# Fitting an antibody to a *Nocardiopsis* NTP pyrophosphatase

The site on this *Nocardiopsis* NTP pyrophosphatase, a non-canonical NTP hydrolase, posed a problem of mixed chemistry. Its helices and loops placed leucines, prolines and alanines beside acidic and basic side chains. A binder had to cover nonpolar surface while leaving each nearby charge with either a partner or access to water.

Target sequence: MPNPDTPTPEVVAELFARMGIDDQGPRECIAFLAEEVGELAKATRTGDLPGVAEEIGDVGILLHRIALLHGIDLDEAVRAKADLRRARYDAEHAEG

Starting antibody Fv: VH: EVQLQQSGAELVKAGASVKLSCPASGLPSNIPFAHWVKQRPEQGLEWIGRIELLSGSAKFDPKFQGKATITADTSSNTAYLQLSSLTSEDTAVYYCAREDNLRLAYWGQGTTLTVSS VL: DIQMTQSSSSFSVSLGDRVTITCKATEDIYDELAWYQQKPGSAPRLLISGAGTLETGVPSRFSGSGSGKDYTLSITSLQTEDVATYYCQQYETVLRTFGGGTKLEIK

Computed backbone of the complex, before any changes:
């Protein structure tokens, strides 16, 4: 059973190995991500809150896997991008 | 400065086993895969296999199933290659390599293995 | 299993030549192809990825092209330091495979 303190990338790597799908590359994982985004969109449109939570989990797993395959830390990537967008917004709207 | 400093040359008798090591330092964070590549004298490169460091899962070219075992120690950032039941066909230089964006961007200097009868 | 074939094992070349090395896959690899250069006594060096993207520090006289199953590495105006063996490698699958290599030799 996974330790609740285990970092998410390690949880995802162990999951893929356990399921025997760690031979899937980024191209395959992106195709599965697109499928799960579609399922998330459907759950959102129909008001299926438990389904939304489930599909968010699936999307998250696949995003973490794709990032891991490329040697990218997903949290660091998101934070860096958010910082860049915030700085751009502030520069474009600097006015007192 | 990325460094893959492979263990030194080995002279081993046929029938024995050997374990080669490849500690890595200076890598950008989160490089999750280590590879091993064989090159016999004056021959081409043969991919042996890779290991995903975070899971310990290794995959091999079918030619090396039963011959090669790849392991890793994430705390020391070291990959290992074990070769069993050595024959003269195993005499080669063995390279370790680490991925950057799926390609083998970082290479060790190679370890020469000589198998004597 | 995707096999990679480099049809020529060696070329005799002269300095300043344009050299083209070919690599053929048994299946579509979606441009997930790398080229490596290896000089005697040294580890391979990554030159090109994605079939045509030069790695940092690789001279612009190197270029890659191709798609599907058929890929090429070109060197324009060959220099002394380009005399080496060149390998293609697919990374479409977890099971990587190298081509057999093409050695450039000075006439």
């Amino acid at each position: 059973m996974p330790n609740p303190d285990t970092p998410t990338p390690e949880v995802v790597a162990e999951l893929f190995a356990r399921m025997g799908i760690d031979d899937q590359g980024p191209r395959e994982c992106i195709a599965f991500l697109a499928e799960e985004v579609g399922e998330l969109a459907k759950a959102t449109r129909t008001g299926d809150l438990p389904g939304v939570a489930e599909e968010i989990g699936d999307v998250g797993i696949l995003l973490h896997r794709i990032a891991l395959l490329h040697g990218i830390d997903l949290d660091e990537a998101v934070r860096a991008k958010a910082d860049l967008r915030r700085a751009r917004y502030d520069a474009e709207h600097a006015e007192g | 400065e990325v460094q893959l400093q492979q263990s030194g040359a080995e002279l081993v008798k046929a029938g024995a086993s050997v374990k080669l090591s490849c500690p890595a330092s200076g890598l950008p964070s989160n490089i999750p895969f280590a590879h091993w590549v064989k090159q016999r004298p004056e021959q081409g490169l043969e991919w042996i296999g890779r290991i995903e460091l975070l899971s310990g899962s290794a995959k091999f070219d079918p030619k090396f199933q039963g011959k090669a075992t790849i392991t890793a120690d994430t705390s020391s950032n070291t990959a290992y290659l074990q070769l069993s039941s050595l024959t003269s066909e195993d005499t080669a230089v063995y390279y370790c390599a680490r991925e950057d964006n799926l390609r083998l961007a970082y290479w060790g200097q190679g370890t020469t293995l000589t198998v004597s009868s | 299993d995707i096999q990679m074939t480099q049809s020529s094992s060696s070329f005799s070349v002269s300095l300043g030549d344009r050299v083209t090395i070919t690599c053929k896959a048994t299946e579509d690899i979606y441009d997930e192809l790398a080229w490596y250069q290896q000089k005697p006594g040294s580890a391979p060096r990554l030159l090109i990825s994605g079939a045509g993207t030069l790695e940092t520090g690789v001279p612009s006289r190197f270029s890659g092209s191709g798609s599907g199953k058929d890929y090429t590495l070109s060197i324009t105006s060959l220099q002394t330091e380009d005399v080496a063996t060149y390998y293609c490698q697919q990374y479409e699958t977890v099971l990587r495979t190298f081509g057999g290599g093409t050695k450039l030799e000075i006439k």

Binder residues are marked HC (heavy chain) or LC (light chain) and numbered sequentially along each chain; unmarked residues belong to the target. All structures and effects on binding were computed, and none was tested by experiment.

## Threonine in place of HC Asn30

In the first heavy-chain binding loop, CDR-H1, HC Asn30 formed a hydrogen bond to the target's Asp73. The threonine variant scored about level with the starting design and was not kept. Threonine bonded to the Gly71 backbone instead, so one polar contact probably compensated for the other.

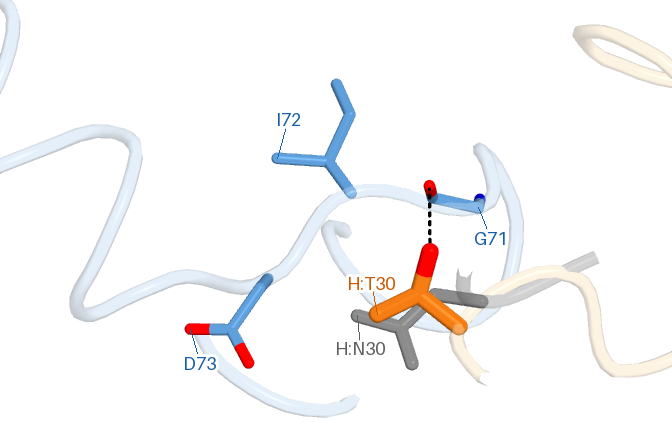
Threonine (orange) in place of HC Asn30 (gray), with target residues Gly71, Ile72 and Asp73 (blue). These views use one predicted model apiece and draw its polar contacts as dashes; the text counts only contacts that most of the models share.

## Valine in place of HC Leu102

HC Leu102, in CDR-H3, rested against Pro26 and His70. Substituting valine was predicted to be damaging. It still touched His70 but lost Pro26, suggesting that a side chain one carbon shorter could not span the two rings.

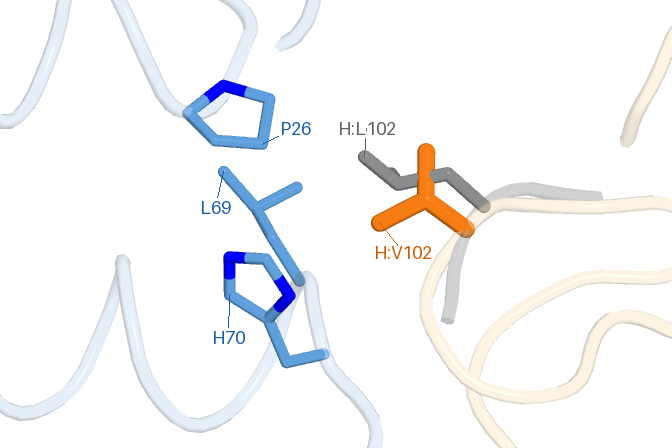
Valine in place of HC Leu102, near Pro26, Leu69 and His70.

## Serine in place of HC Asn30

Serine replaced the amide that bonded to Asp73 with a small hydroxyl group. The substitution was predicted to be tolerated, without gain, and asparagine stayed. Serine bonded to the Gly71 backbone and lay against Ile72 and Asp73, apparently another even exchange.

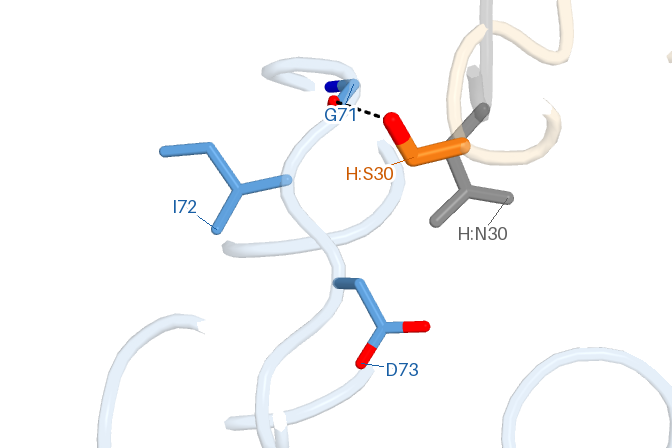
Serine in place of HC Asn30, beside Gly71, Ile72 and Asp73.

## Phenylalanine in place of HC Leu54

From CDR-H2, HC Leu54 contacted Pro9 and Leu68. Phenylalanine left the score essentially unchanged and was not adopted. Its ring kept both partners and also reached Glu10, so leucine may already have covered the useful nonpolar surface.

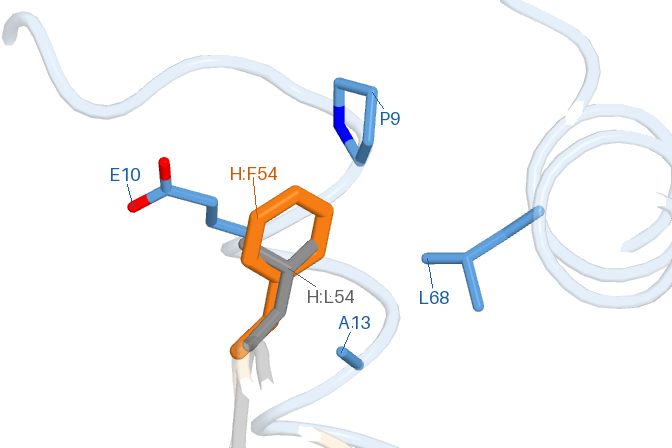
Phenylalanine in place of HC Leu54, with Pro9, Glu10, Ala13 and Leu68.

## Aspartate in place of LC Tyr30

LC Tyr30, in CDR-L1, lay against Arg27. With aspartate there, the variant scored below the starting design. Aspartate kept contact with Arg27 and formed a salt bridge to it, as did LC Glu32, while HC Phe33 lost Leu68. The new charge pairs probably did not repay the loss of the ring, since charged groups must shed water to pair.

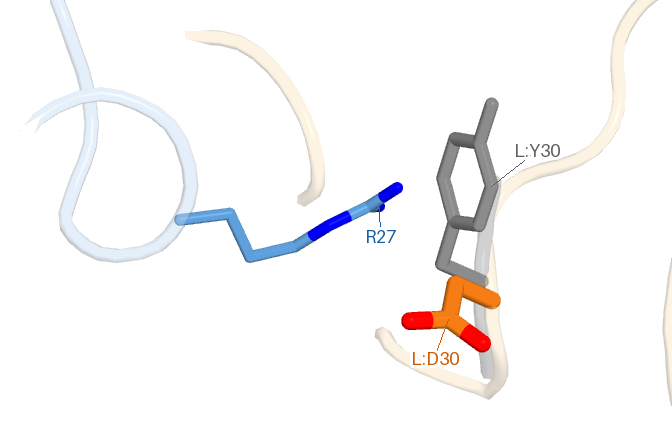
Aspartate in place of LC Tyr30, beside Arg27.

## Histidine in place of HC Ser57

HC Ser57 of CDR-H2 was hydrogen-bonded to Asp22. Histidine was predicted to be tolerated but no better, and was set aside. It preserved that bond and pressed against Ala17 and Asp22. Elsewhere, HC Phe33 lost Leu68, and HC Arg50 lost both its bond to the Asp22 backbone and its potentially repulsive approach to Arg65. These changes may have cancelled out.

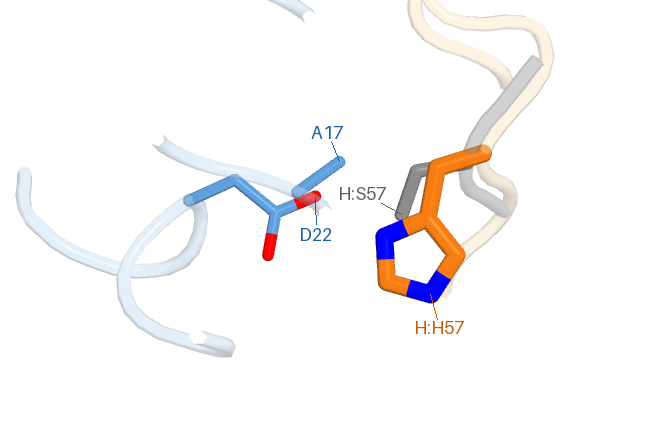
Histidine in place of HC Ser57, with Ala17 and Asp22.

## Serine in place of LC Tyr30

This substitution exchanged the ring lying on Arg27 for a small, neutral side chain. It was predicted to be damaging. Serine hydrogen-bonded to Arg27, and HC Phe33 again lost Leu68. Because the tolerated histidine variant shared that loss, the missing tyrosine surface was the likelier explanation for both results at this position.

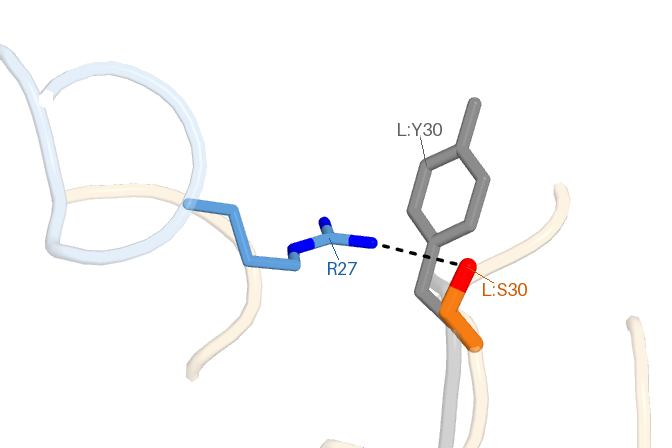
Serine in place of LC Tyr30, beside Arg27.

## Tryptophan in place of HC Glu52, asparagine in place of LC Val94

HC Glu52, in CDR-H2, formed a salt bridge with Arg65 while sitting near the like-charged Asp22. LC Val94, in CDR-L3, touched Asp23. The double variant scored far below the starting design and could not be placed reliably on the target. Trading a salt bridge for a bulky ring was a plausible cause, but the two substitutions' effects could not be separated.

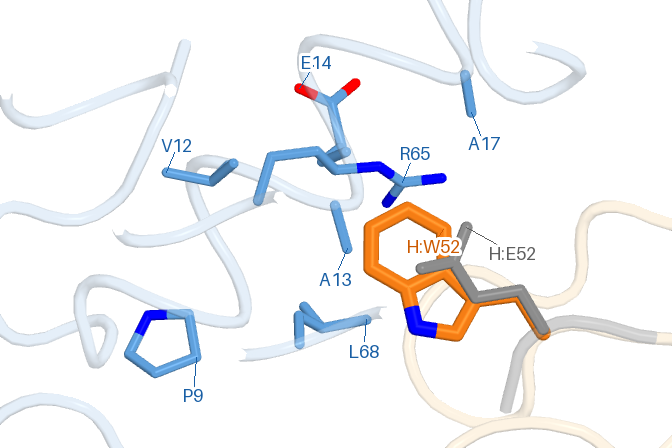
Tryptophan in place of HC Glu52, overlaid on the earlier design's pose near Ala13, Arg65 and Leu68.

## Isoleucine in place of HC Phe33

HC Phe33 of CDR-H1 covered Leu68 and Leu69. Isoleucine here scored below the starting design. It only grazed the two leucines, HC Pro32 lost Leu68, and HC Arg50 no longer approached Asp22 or Arg65. Neighboring CDR-H1 residues gained contacts with Gly71, Glu76 and Pro9, but these apparently could not replace the reach of the aromatic ring.

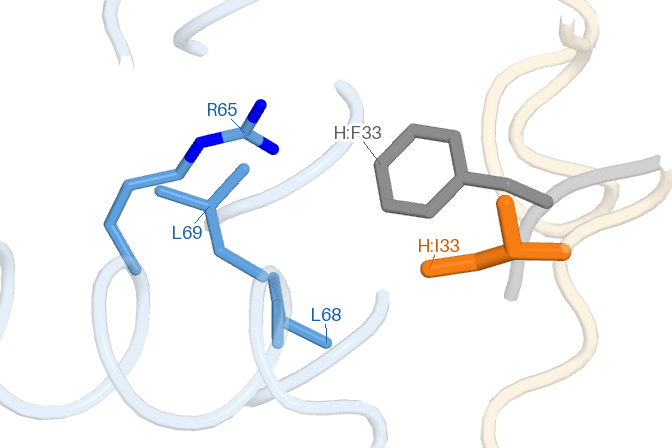
Isoleucine in place of HC Phe33, with Arg65, Leu68 and Leu69.

## Tyrosines in place of HC Asp100 and LC Glu32

HC Asp100, in CDR-H3, had no consistent target contact, and LC Glu32, in CDR-L1, only brushed Arg27. Together the tyrosines were predicted to be advantageous, and this variant became the best design so far. HC Tyr100 settled against Gly71 and LC Tyr32 against Arg27. Turning two little-used acids into contact surface probably helped, although neither substitution could be credited alone.

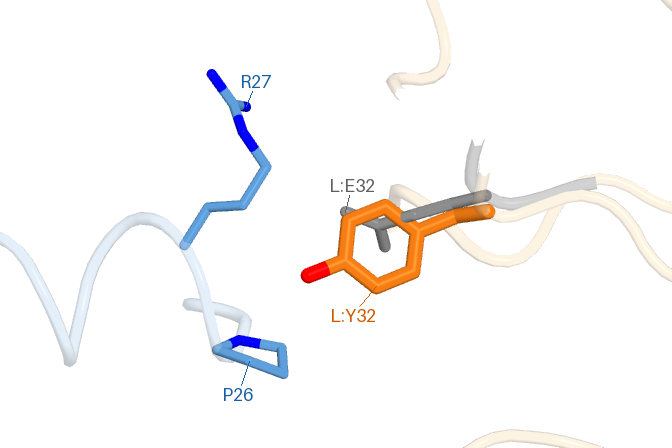
Tyrosine in place of LC Glu32, with Pro26 and Arg27.

## Tyrosine in place of HC Glu52, methionine in place of HC Ser57

With both new tyrosines carried forward, this variant replaced the glutamate paired with Arg65 and the serine bonded to Asp22. The combination was predicted to be severely damaging. No dependable binding arrangement emerged, so new contacts could not be assigned. Removing polar partners from two target charges may have been responsible.

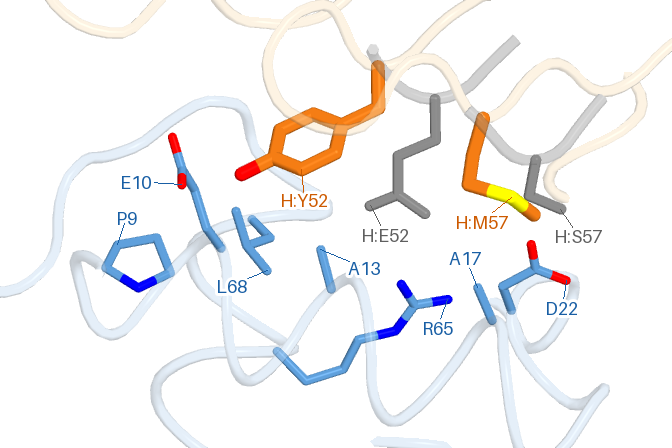
Tyrosine in place of HC Glu52 and methionine in place of HC Ser57, near Asp22, Arg65 and Leu68.

## Lysine in place of HC Ser29

HC Ser29, in CDR-H1, made only glancing contact with Gly71. The lysine variant scored on a par with the best design so far and was not retained. Lysine formed a salt bridge with Glu76, whose benefit was perhaps offset by the cost of restraining a flexible, hydrated side chain.

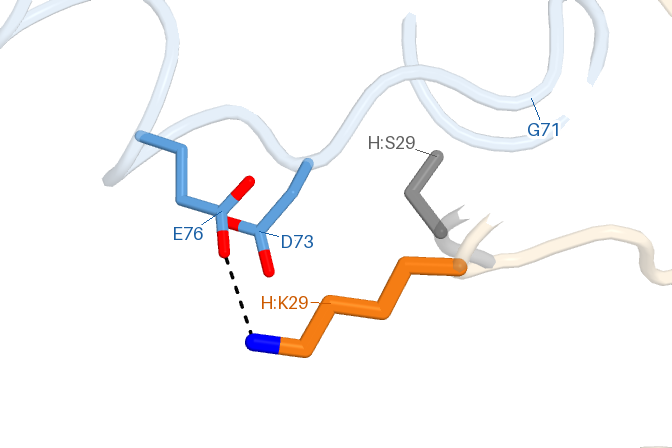
Lysine in place of HC Ser29, with Gly71, Asp73 and Glu76.

## Valine in place of HC Glu52, tryptophan in place of HC Ser55

Within CDR-H2, HC Glu52 paired with Arg65 and HC Ser55 sat against Ala13. Replacing both gave a variant that scored far below the best design so far, with no trustworthy placement on the target. All three variants lacking HC Glu52 behaved this way, which implicated its salt bridge. Each carried a second substitution, however, and here tryptophan might also have crowded the helix around Ala13.

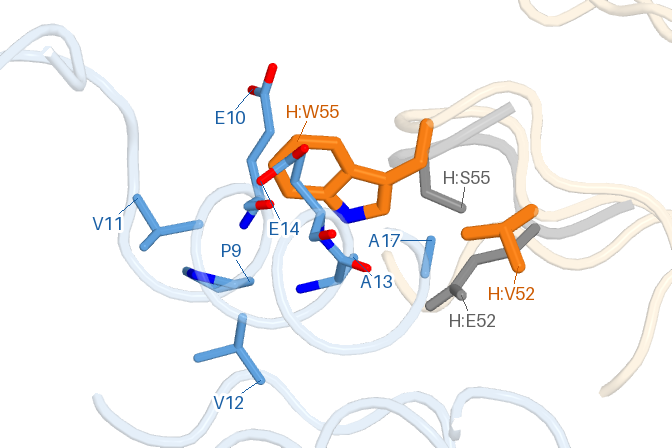
Tryptophan in place of HC Ser55 and valine in place of HC Glu52, overlaid on the earlier design's pose near Pro9, Ala13 and Ala17.

## Tyrosine in place of HC Pro32

HC Pro32, in CDR-H1, touched Leu68. The tyrosine variant scored above the best design so far and took its place. Tyrosine kept Leu68 and extended to Gly71, against which HC Asn30 now also rested. Glycine leaves its backbone accessible, which likely suited a flat ring, though removing proline may also have let the loop adjust.

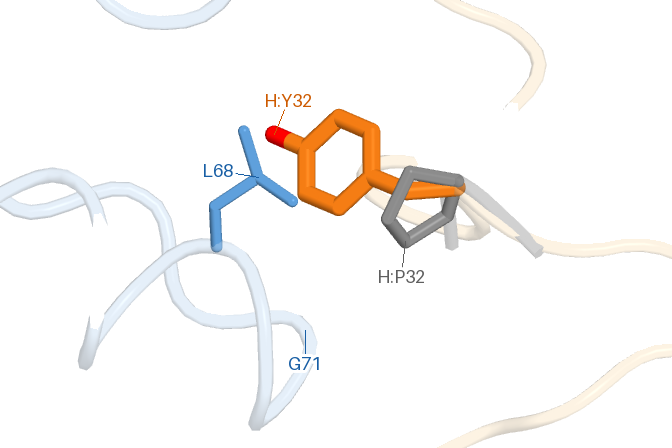
Tyrosine in place of HC Pro32, with Leu68 and Gly71.

## Serine in place of HC Leu102

HC Leu102 still spanned Pro26 and His70 in the updated design. Serine there was predicted to be damaging. It hydrogen-bonded to His70 and the Leu69 backbone but lost Pro26, while HC Tyr100 lost Gly71 and HC Asn101 lost its bond to His70. As with valine, the result suggested that leucine's nonpolar reach mattered, and new hydrogen bonds did not replace it.

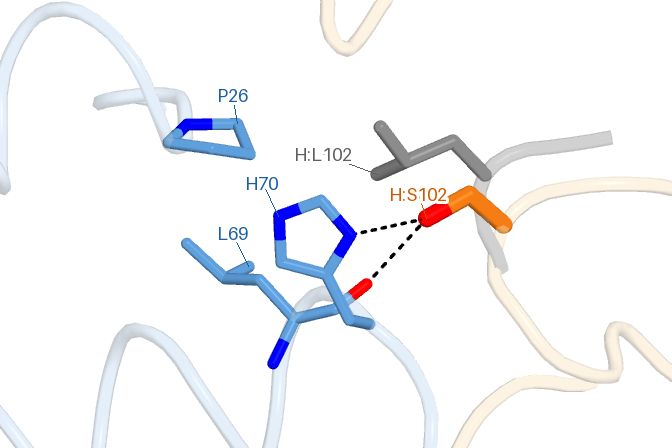
Serine in place of HC Leu102, near Pro26, Leu69 and His70.

## Lysine in place of HC Ser29, threonine in place of HC Asn30

By this stage HC Ser29 had no stable target contact, and HC Asn30 lay against Gly71. The paired substitutions scored about the same as the best design so far and were not carried forward. Threonine bonded to the Gly71 backbone and touched Gly71 and Asp73, while lysine found no lasting partner. This stretch of loop seemed to accept several polar side chains equally.

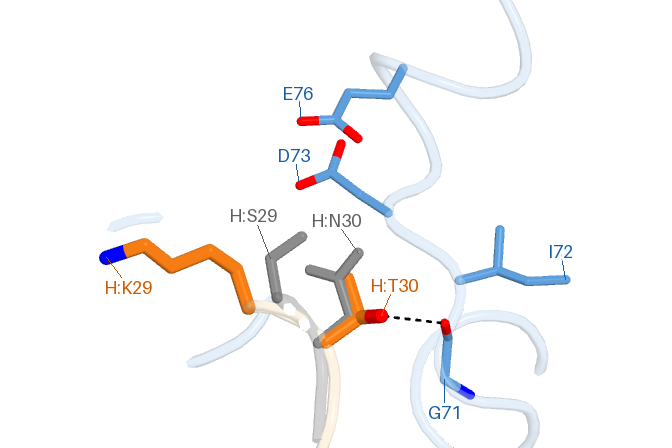
Lysine in place of HC Ser29 and threonine in place of HC Asn30, with Gly71, Asp73 and Glu76.

## Aspartate in place of HC Asn101

HC Asn101, in CDR-H3, shared a hydrogen bond with His70. Aspartate was predicted to be tolerated without improvement, so asparagine remained. The bond persisted, suggesting that a similarly shaped polar group served with or without a charge.

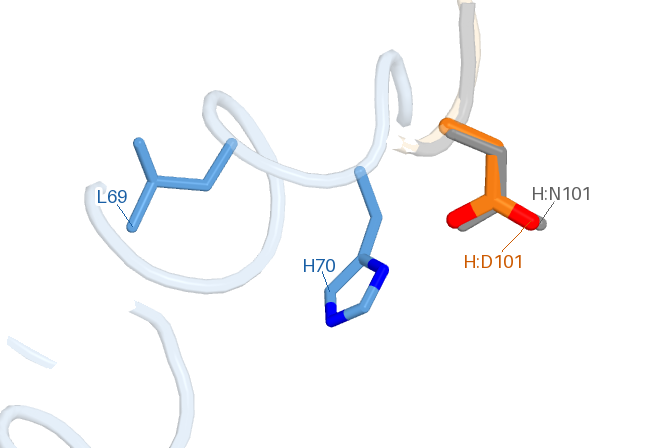
Aspartate in place of HC Asn101, beside Leu69 and His70.

## The resulting design

The best design overall carried tyrosines in place of HC Pro32, HC Asp100 and LC Glu32. It scored above the starting design, and its interface was modeled with confidence.

Final sequence: VH: EVQLQQSGAELVKAGASVKLSCPASGLPSNIYFAHWVKQRPEQGLEWIGRIELLSGSAKFDPKFQGKATITADTSSNTAYLQLSSLTSEDTAVYYCAREYNLRLAYWGQGTTLTVSS VL: DIQMTQSSSSFSVSLGDRVTITCKATEDIYDYLAWYQQKPGSAPRLLISGAGTLETGVPSRFSGSGSGKDYTLSITSLQTEDVATYYCQQYETVLRTFGGGTKLEIK

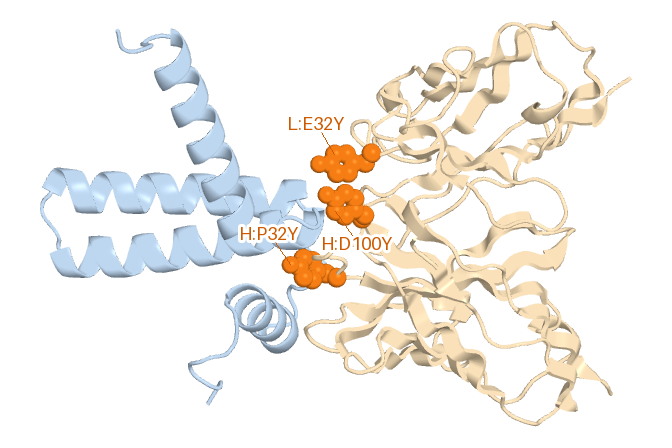
The final complex, with the target pale blue, the binder pale orange and side chains that differ from the start as orange spheres.

## What this target asked of a binder

The predictions favored broad side chains over the stretch from Leu68 to Gly71: HC Phe33 on the two leucines, HC Tyr32 between Leu68 and Gly71, and HC Leu102 reaching from His70 to Pro26. At Arg27 they favored the ring of LC Tyr30, alongside a salt bridge from LC Glu92. HC Tyr100 on Gly71 and LC Tyr32 on Arg27 were supported as a pair.

Among polar contacts, the predictions favored keeping HC Glu52 opposite Arg65, although that evidence came only from double substitutions. HC Ser57 and HC Lys59 supplied partners for Asp22, and either HC Asn101 or an aspartate in its place served His70. The alternatives tried at HC Ser29, HC Asn30 and HC Leu54 made little difference.

The changes to avoid, by these predictions, were shrinking HC Phe33, HC Leu102 or LC Tyr30, and putting an aromatic or nonpolar residue in place of HC Glu52. An added salt bridge or hydrogen bond did not by itself improve predicted binding, nor did it make up for a lost ring or a shortened nonpolar side chain.